A surface that mixes glutamates and arginines with a few hydrophobic residues poses an awkward chemical problem: its polar groups are already well served by water, and a partner must repay the cost of displacing it. The site here, spread over helices, strands and loops of a SUKH-3 domain-containing protein from Streptomyces, was such a surface.

Target sequence: MENLTEEIERALSAAGWRPGRRVSTSEWQNRLEASGEVTMHDAARRFLAEFGGLSFPLAGTGISMARQPFDLDPLLCLGEEERFAEWSDESGESIFPVGEFDEGRGGFLGIDEKGMLYQVVDTLSRFAEERAGLECLILGIAPEPLLD

The starting design was a helical minibinder of 80 residues: NERKEEAGIAYEFFQELYEKYAGENPVFREEAAILIEKLAKVEKKLNEGDDEDEDEEFDYFLRLARRILRIIENFMRALQ

The two are predicted to dock like this:
Amino acid sequence: MENLTEEIERALSAAGWRPGRRVSTSEWQNRLEASGEVTMHDAARRFLAEFGGLSFPLAGTGISMARQPFDLDPLLCLGEEERFAEWSDESGESIFPVGEFDEGRGGFLGIDEKGMLYQVVDTLSRFAEERAGLECLILGIAPEPLLD
Amino acid sequence: NERKEEAGIAYEFFQELYEKYAGENPVFREEAAILIEKLAKVEKKLNEGDDEDEDEEFDYFLRLARRILRIIENFMRALQ
Repeated sequence: MENLTEEIERALSAAGWRPGRRVSTSEWQNRLEASGEVTMHDAARRFLAEFGGLSFPLAGTGISMARQPFDLDPLLCLGEEERFAEWSDESGESIFPVGEFDEGRGGFLGIDEKGMLYQVVDTLSRFAEERAGLECLILGIAPEPLLD
Repeated sequence: NERKEEAGIAYEFFQELYEKYAGENPVFREEAAILIEKLAKVEKKLNEGDDEDEDEEFDYFLRLARRILRIIENFMRALQ
């Protein structure tokens, strides 16, 4: 029986993650905040400092959905700032853009001040907080629909 | 079909808009360049006759086009 923890560690390692990873987030903050629509809060900064810049070329059968490739790069969300602002207003959570699914085909990844990860497209769906949310993406666990 | 023709016309329109504004604004050029490249790839796929997933690819094309329009709109607003 395959160990799910082992699969997650393999995916993270293959993407270039290692314990203690920390990268600069200042360029991402400057570029995305230039729109005036979104603000990089502390949870987004922490998440991106550890995981930002990583790519996960995943495919195949997941636990409750097919795994999608995704990239953790806020710059791939340029042009979507107003969409994130709209969903933030409707949900009551400040959602900052942190990535993109399948070059945009699967929508975008956002994170709120509590560290909750969301899929942002025509609808808003919720994964889980920080590491647990990232594990949903890696293992192919479908997010919970929240708003249309 | 009509969707392939519409995508081609729309792509040419966005290519012209990109060329018009990219030389004048390096920020716009950087922000739009990736999206224009993605738009070109999808337009090519739509025209190469693979009808599998054509509706999904056209919906993706439309989303890319709306993002480019949003970037242009924001750029034009900042000039005012």

Every structure and outcome described here was computed, and none was measured. Each mutant was made from the baseline, the best design up to that point, and compared with it.

Y60A removed an aromatic ring from the binder's third helix. The starting design had no reliable placement on the target, so Tyr60 had no contacts that could be trusted. Predicted binding was weaker. The mutant was no more clearly placed, which left the loss unexplained.

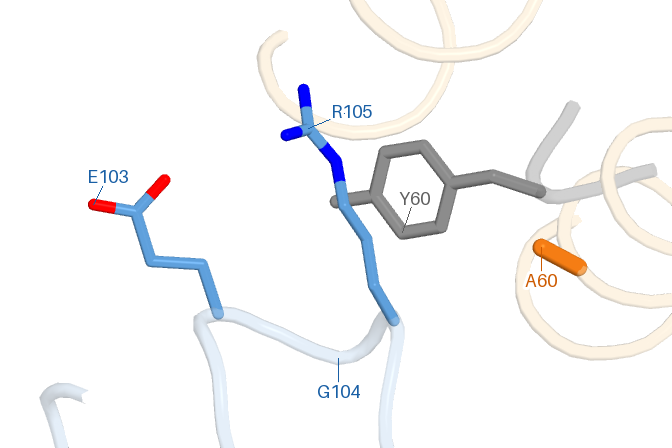
Y60A near target Glu103, Gly104 and Arg105, with the old side chain in gray, the new one in orange and the target's residues in blue. Only one of the repeated predictions is pictured each time, with dashes for its possible hydrogen bonds; only those that persist from model to model count as bonds in the text.

E57D shortened an acidic side chain on the same helix, where Glu57 likewise had no known partner. This mutant scored below the baseline. It kept the charge with less reach, but without a dependable model no particular contact could be blamed.

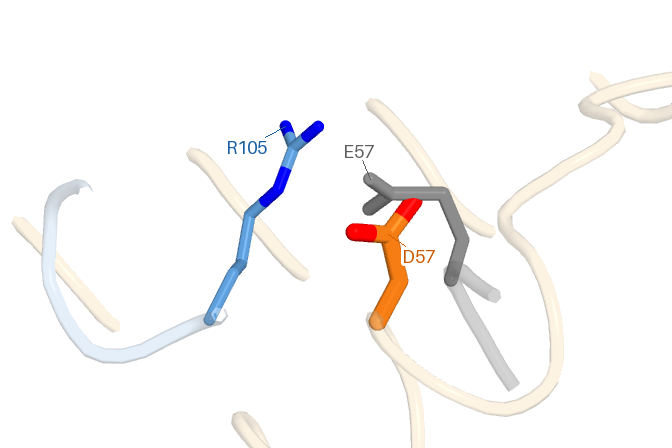
E57D beside target Arg105.

R67Y exchanged a flexible cation on the third helix, its contacts also unknown, for a bulky aromatic ring. The result was expected to be a weaker binder. Its position on the target remained uncertain and offered no explanation.

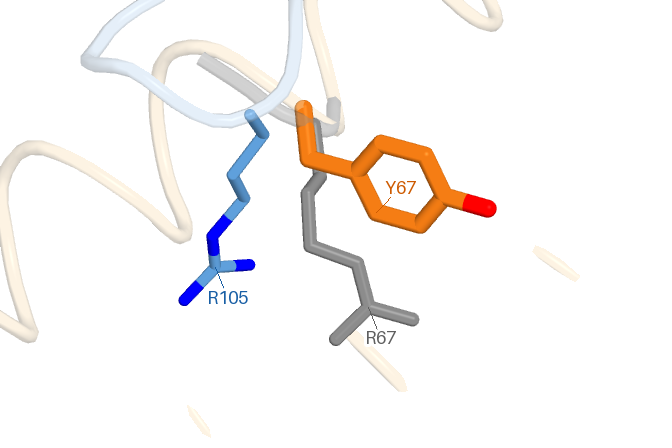
R67Y and target Arg105, with the old binder laid onto the new pose.

L35T put a small polar side chain in the second helix, replacing a leucine with no established contacts. Predicted binding was essentially unchanged. The complex was still ill-defined, and the starting design remained the baseline.

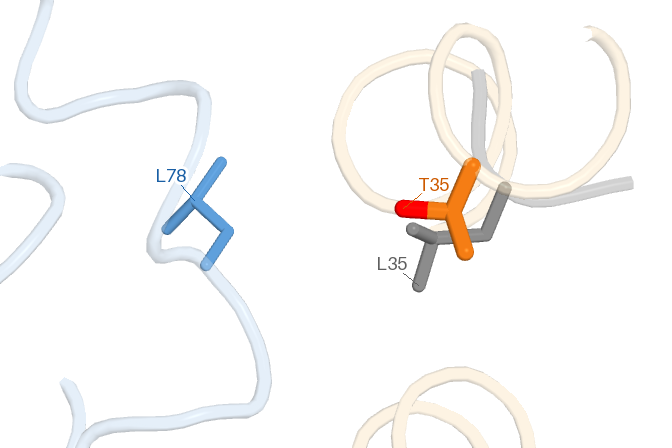
L35T near target Leu78.

R67Q replaced the binder's Arg67, still without an assigned partner, with a neutral amide. Predicted binding was far stronger, and a well-defined complex appeared. Gln67 hydrogen-bonded to the backbone of target Leu76 and Leu78 and lay against Leu78, Gly79 and Glu80. An amide can both donate and accept hydrogen bonds, and glutamine probably fitted this stretch of backbone in a way the larger arginine and tyrosine could not. This mutant became the baseline.

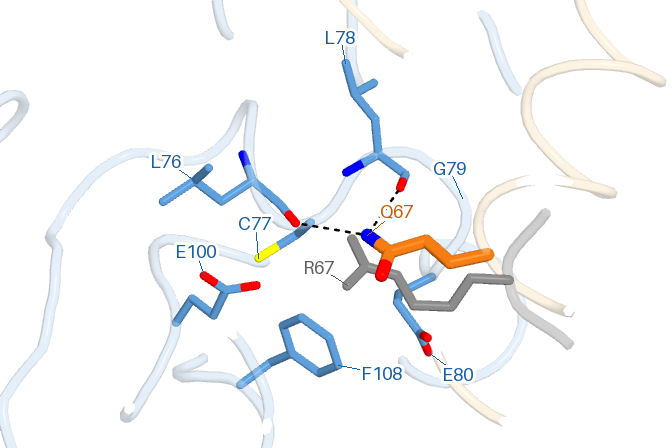
R67Q with target Leu76 through Glu80, Glu100 and Phe108.

Y60N shrank the binder's Tyr60, which now hydrogen-bonded to the backbone of target Glu103 and rested against the Glu103, Gly104 and Arg105 loop. The mutant scored far below the baseline. The defined binding mode was lost, suggesting that asparagine, though able to hydrogen-bond, lacked the ring's reach and broad surface.

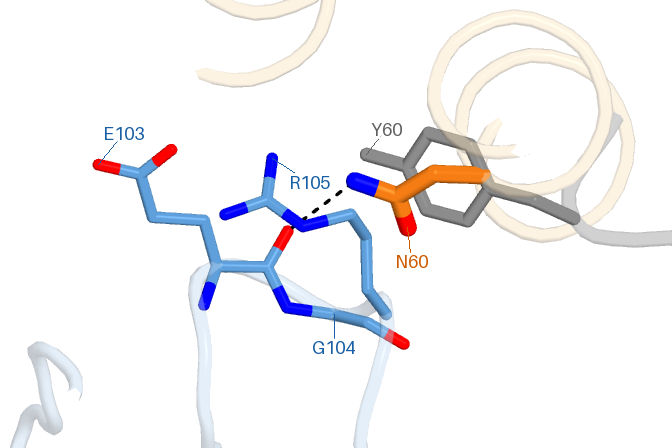
Y60N at the target loop of Glu103, Gly104 and Arg105.

K38Q+E57D altered two salt bridges. Lys38, on the binder's second helix, had paired with target Glu100, besides touching Glu103 and hydrogen-bonding to its backbone; binder Glu57 had paired with target Arg105. Predicted binding was much weaker, and the mutant had no reliable placement. Neutralizing one side chain and shortening the other could each have broken an ion pair, so the blame could not be divided.

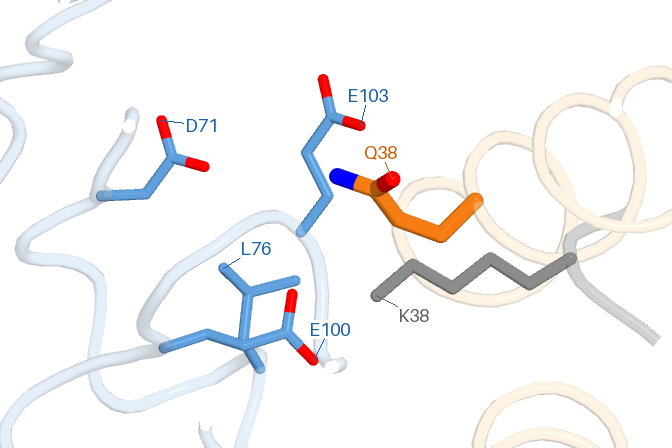
K38Q with target Asp71, Leu76, Glu100 and Glu103.

E31V+K38H changed that lysine again, along with binder Glu31, which had formed a salt bridge with target Arg31 and leaned on both it and Leu78. This was expected to be a far weaker binder, and its docking became uncertain. Valine has no charge and histidine is short and mostly neutral, so the second helix had probably lost both ion pairs, though neither edit was tested alone.

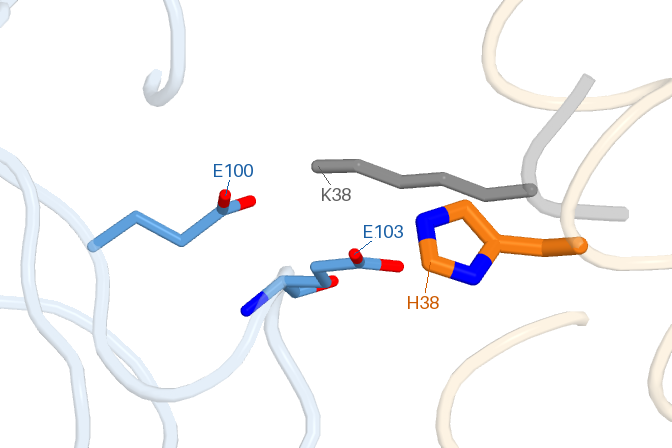
K38H near target Glu100 and Glu103, with the mutant laid onto the earlier design's pose.

E31D+I34L shortened the same binder glutamate, the partner of target Arg31, and reshaped Ile34, which only grazed target Leu76. The pair scored above the baseline. Asp31 retained the salt bridge with less packing around it, and Leu34 still only brushed Leu76. These contacts did not explain the gain. A less flexible acid or leucine's greater preference for helices might have helped, but neither edit could be credited separately. Both were carried forward.

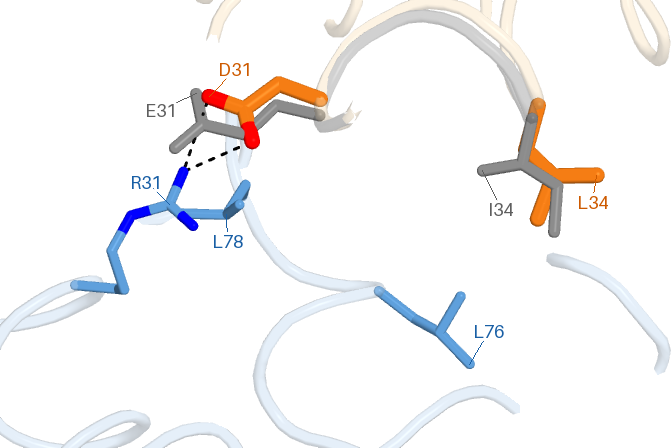
E31D+I34L with target Arg31, Leu76 and Leu78.

K38R kept the positive charge where the binder's lysine engaged target Glu100 and Glu103. Predicted binding was stronger, and the edit joined the baseline. Arg38 made the same kinds of contact: a salt bridge to Glu100, plus packing and a backbone hydrogen bond at Glu103. Its flat guanidinium group offers more hydrogen-bond donors than lysine's amine and may have served both partners at once more easily.

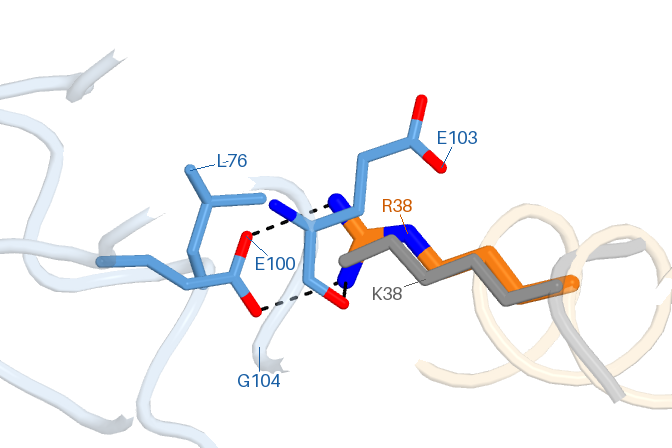
K38R with target Leu76, Glu100, Glu103 and Gly104.

V27Q+M76L changed binder Val27, at the fringe of target Arg31 on the second helix, and Met76, a third-helix residue with no lasting target contact. The mutant scored level with the baseline and was not kept. Gln27 lay more fully against Arg31 while Leu76 of the binder stayed out of the interface, so the added contact appeared to be worth little.

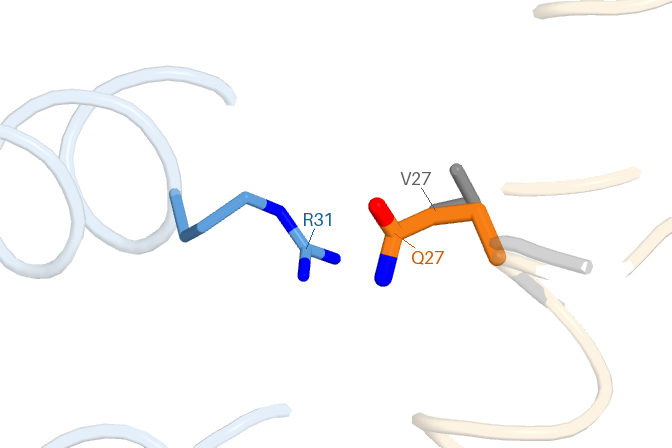
V27Q beside target Arg31.

R70N removed a charge from the third helix, where Arg70 had rested on target Gly79 and formed a salt bridge with Glu82. Predicted binding hardly moved, and arginine stayed. Asn70 still touched Gly79 and added a hydrogen bond to its backbone. That bond may have made up for the salt bridge, or the bridge may have contributed little.

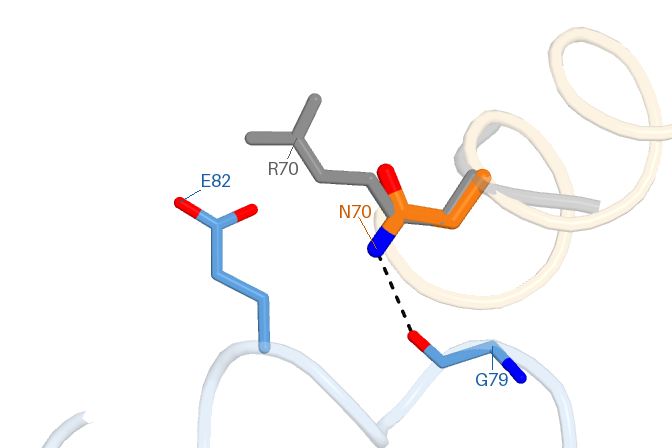
R70N with target Gly79 and Glu82.

Y60N was then made in the updated baseline, where Tyr60 hydrogen-bonded to the backbone of target Glu103 and covered Gly104 and Arg105. A much weaker binder was predicted. Asn60 touched only Arg105, having lost both the hydrogen bond and the contact with Gly104. Glycine leaves the backbone open to a flat ring, and the poorer showing of both alanine and asparagine was consistent with a need for that coverage.

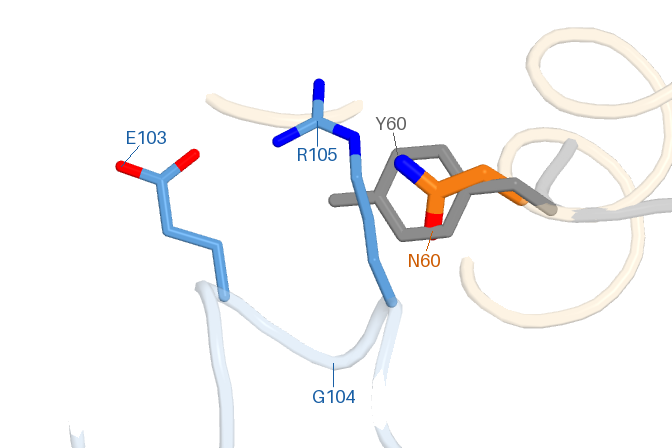
Y60N with target Glu103, Gly104 and Arg105.

L34F+R38H enlarged the binder residue that skimmed target Leu76 and replaced the arginine engaging Glu100 and Glu103. This mutant fell far below the baseline, with no trustworthy model of the complex. The phenylalanine might have crowded the interface. However, every mutant lacking a long cation at position 38 had fared badly, which cast suspicion on the histidine without isolating it.

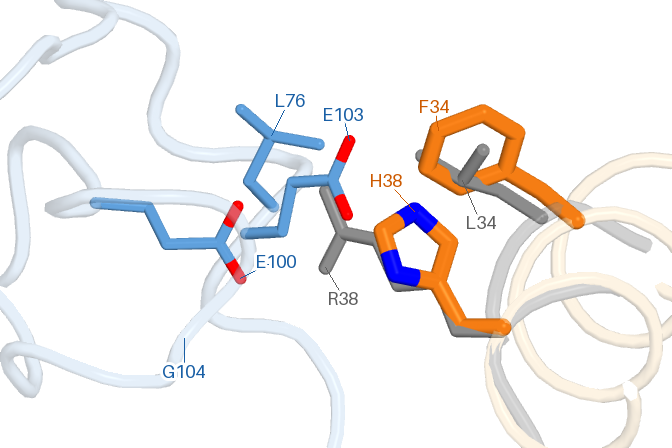
L34F+R38H with target Leu76, Glu100, Glu103 and Gly104, the mutant laid onto the earlier design's pose.

E57K reversed the charge of the binder glutamate paired with target Arg105. Predicted binding was far weaker. Lys57 found no stable partner, and the interface shifted: binder Arg38 lost its hold on Glu103 and gained a salt bridge with target Asp71, binder Asp31 lost contact with Leu78, and binder Leu34 and Leu35 settled against target Leu76. Replacing attraction to Arg105 with repulsion probably drove the shift. Together with the earlier E57D result, this suggested that both charge and reach mattered.

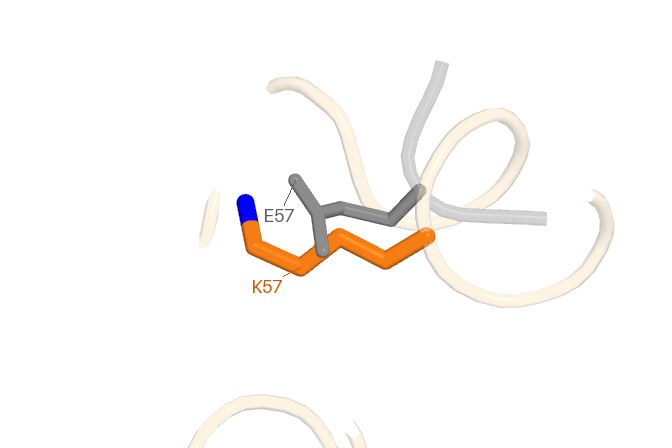
E57K, with the old binder laid onto the new pose and no target residue close enough to draw.

E37K reversed another charge, at a second-helix glutamate with no persistent target contact. The mutant was expected to bind about as well as the baseline and was not adopted. Lys37 also stayed clear of the target, which likely explained the tolerance.

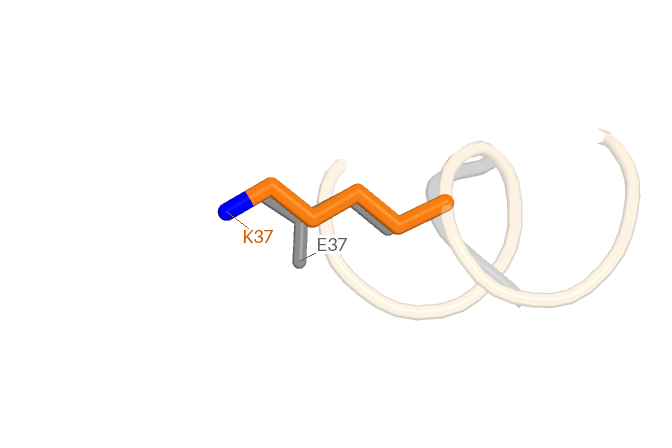
E37K, with no target residue near enough to be shown.

R29K swapped one cation for another on the second helix, where Arg29 did not engage the target. There was no appreciable change in predicted binding, so the baseline stood. Lys29 preserved the charge and likewise had no steady partner.

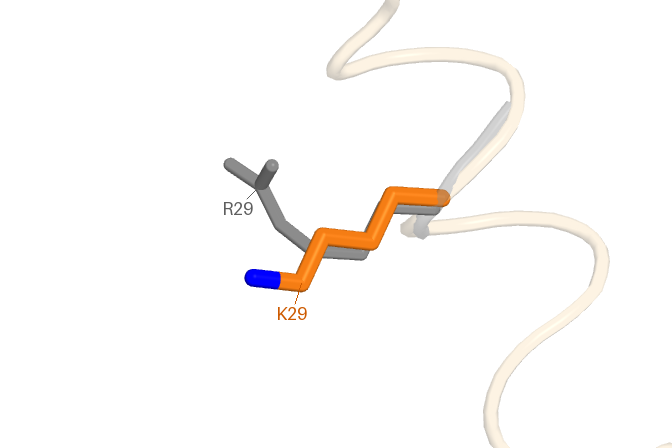
R29K, with no target residue within drawing distance.

V27Q+E48Y edited two second-helix positions: Val27, lightly touching target Arg31, and Glu48, outside the interface. The mutant scored on a par with the baseline and was set aside. Gln27 again pressed against Arg31, and Tyr48 made no regular contact. In neither pairing had the closer contact at position 27 brought a predicted gain.

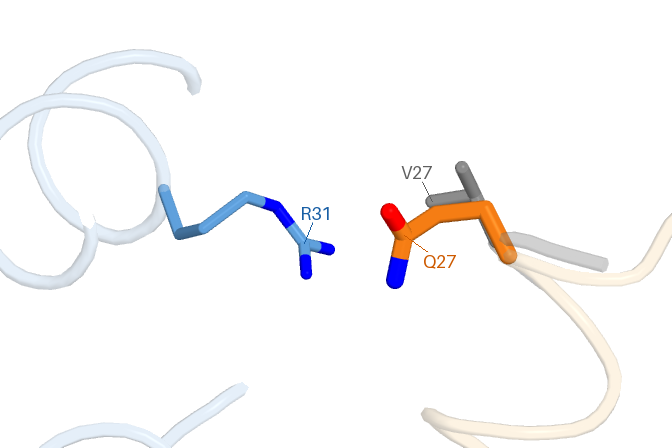
V27Q next to target Arg31.

The best design carried E31D+I34L+K38R+R67Q. It had a confidently modelled interface and was expected to be a far stronger binder than the start.

Final sequence: NERKEEAGIAYEFFQELYEKYAGENPVFREDAALLIERLAKVEKKLNEGDDEDEDEEFDYFLRLARQILRIIENFMRALQ

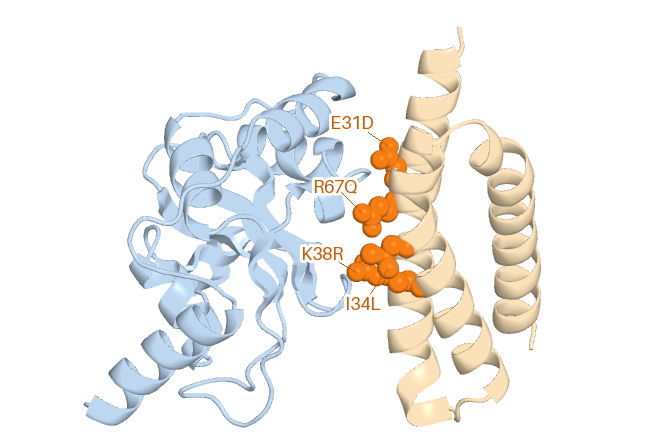
The whole final complex, with the target in pale blue, the binder in pale orange and the side chains that differ from the start as orange spheres.

The predictions favored a binder that combined backbone hydrogen bonds with matched charges. On the third helix, they favored glutamine at 67 for the backbone of target Leu76 and Leu78, tyrosine at 60 across the Glu103 to Arg105 loop, and glutamate at 57 facing Arg105. On the second, they favored a long cation at 38, preferably arginine, for target Glu100 and Glu103. An acid at 31 facing target Arg31 also appeared useful, with aspartate preferred in combination with leucine at 34.

Binder Arg63 bonded to the backbone of target Arg105 and binder Ile71 rested on target Leu78, but neither was varied. Nor were binder Lys45 and Arg66, which sat near the like charges of target Arg105 and Arg83. Position 70 accepted arginine or asparagine, and the edits away from the interface made little difference. The predictions argued against arginine or tyrosine at 67, small side chains at 60, a shortened or reversed charge at 57 and, on the evidence of paired edits only, glutamine or histidine at 38.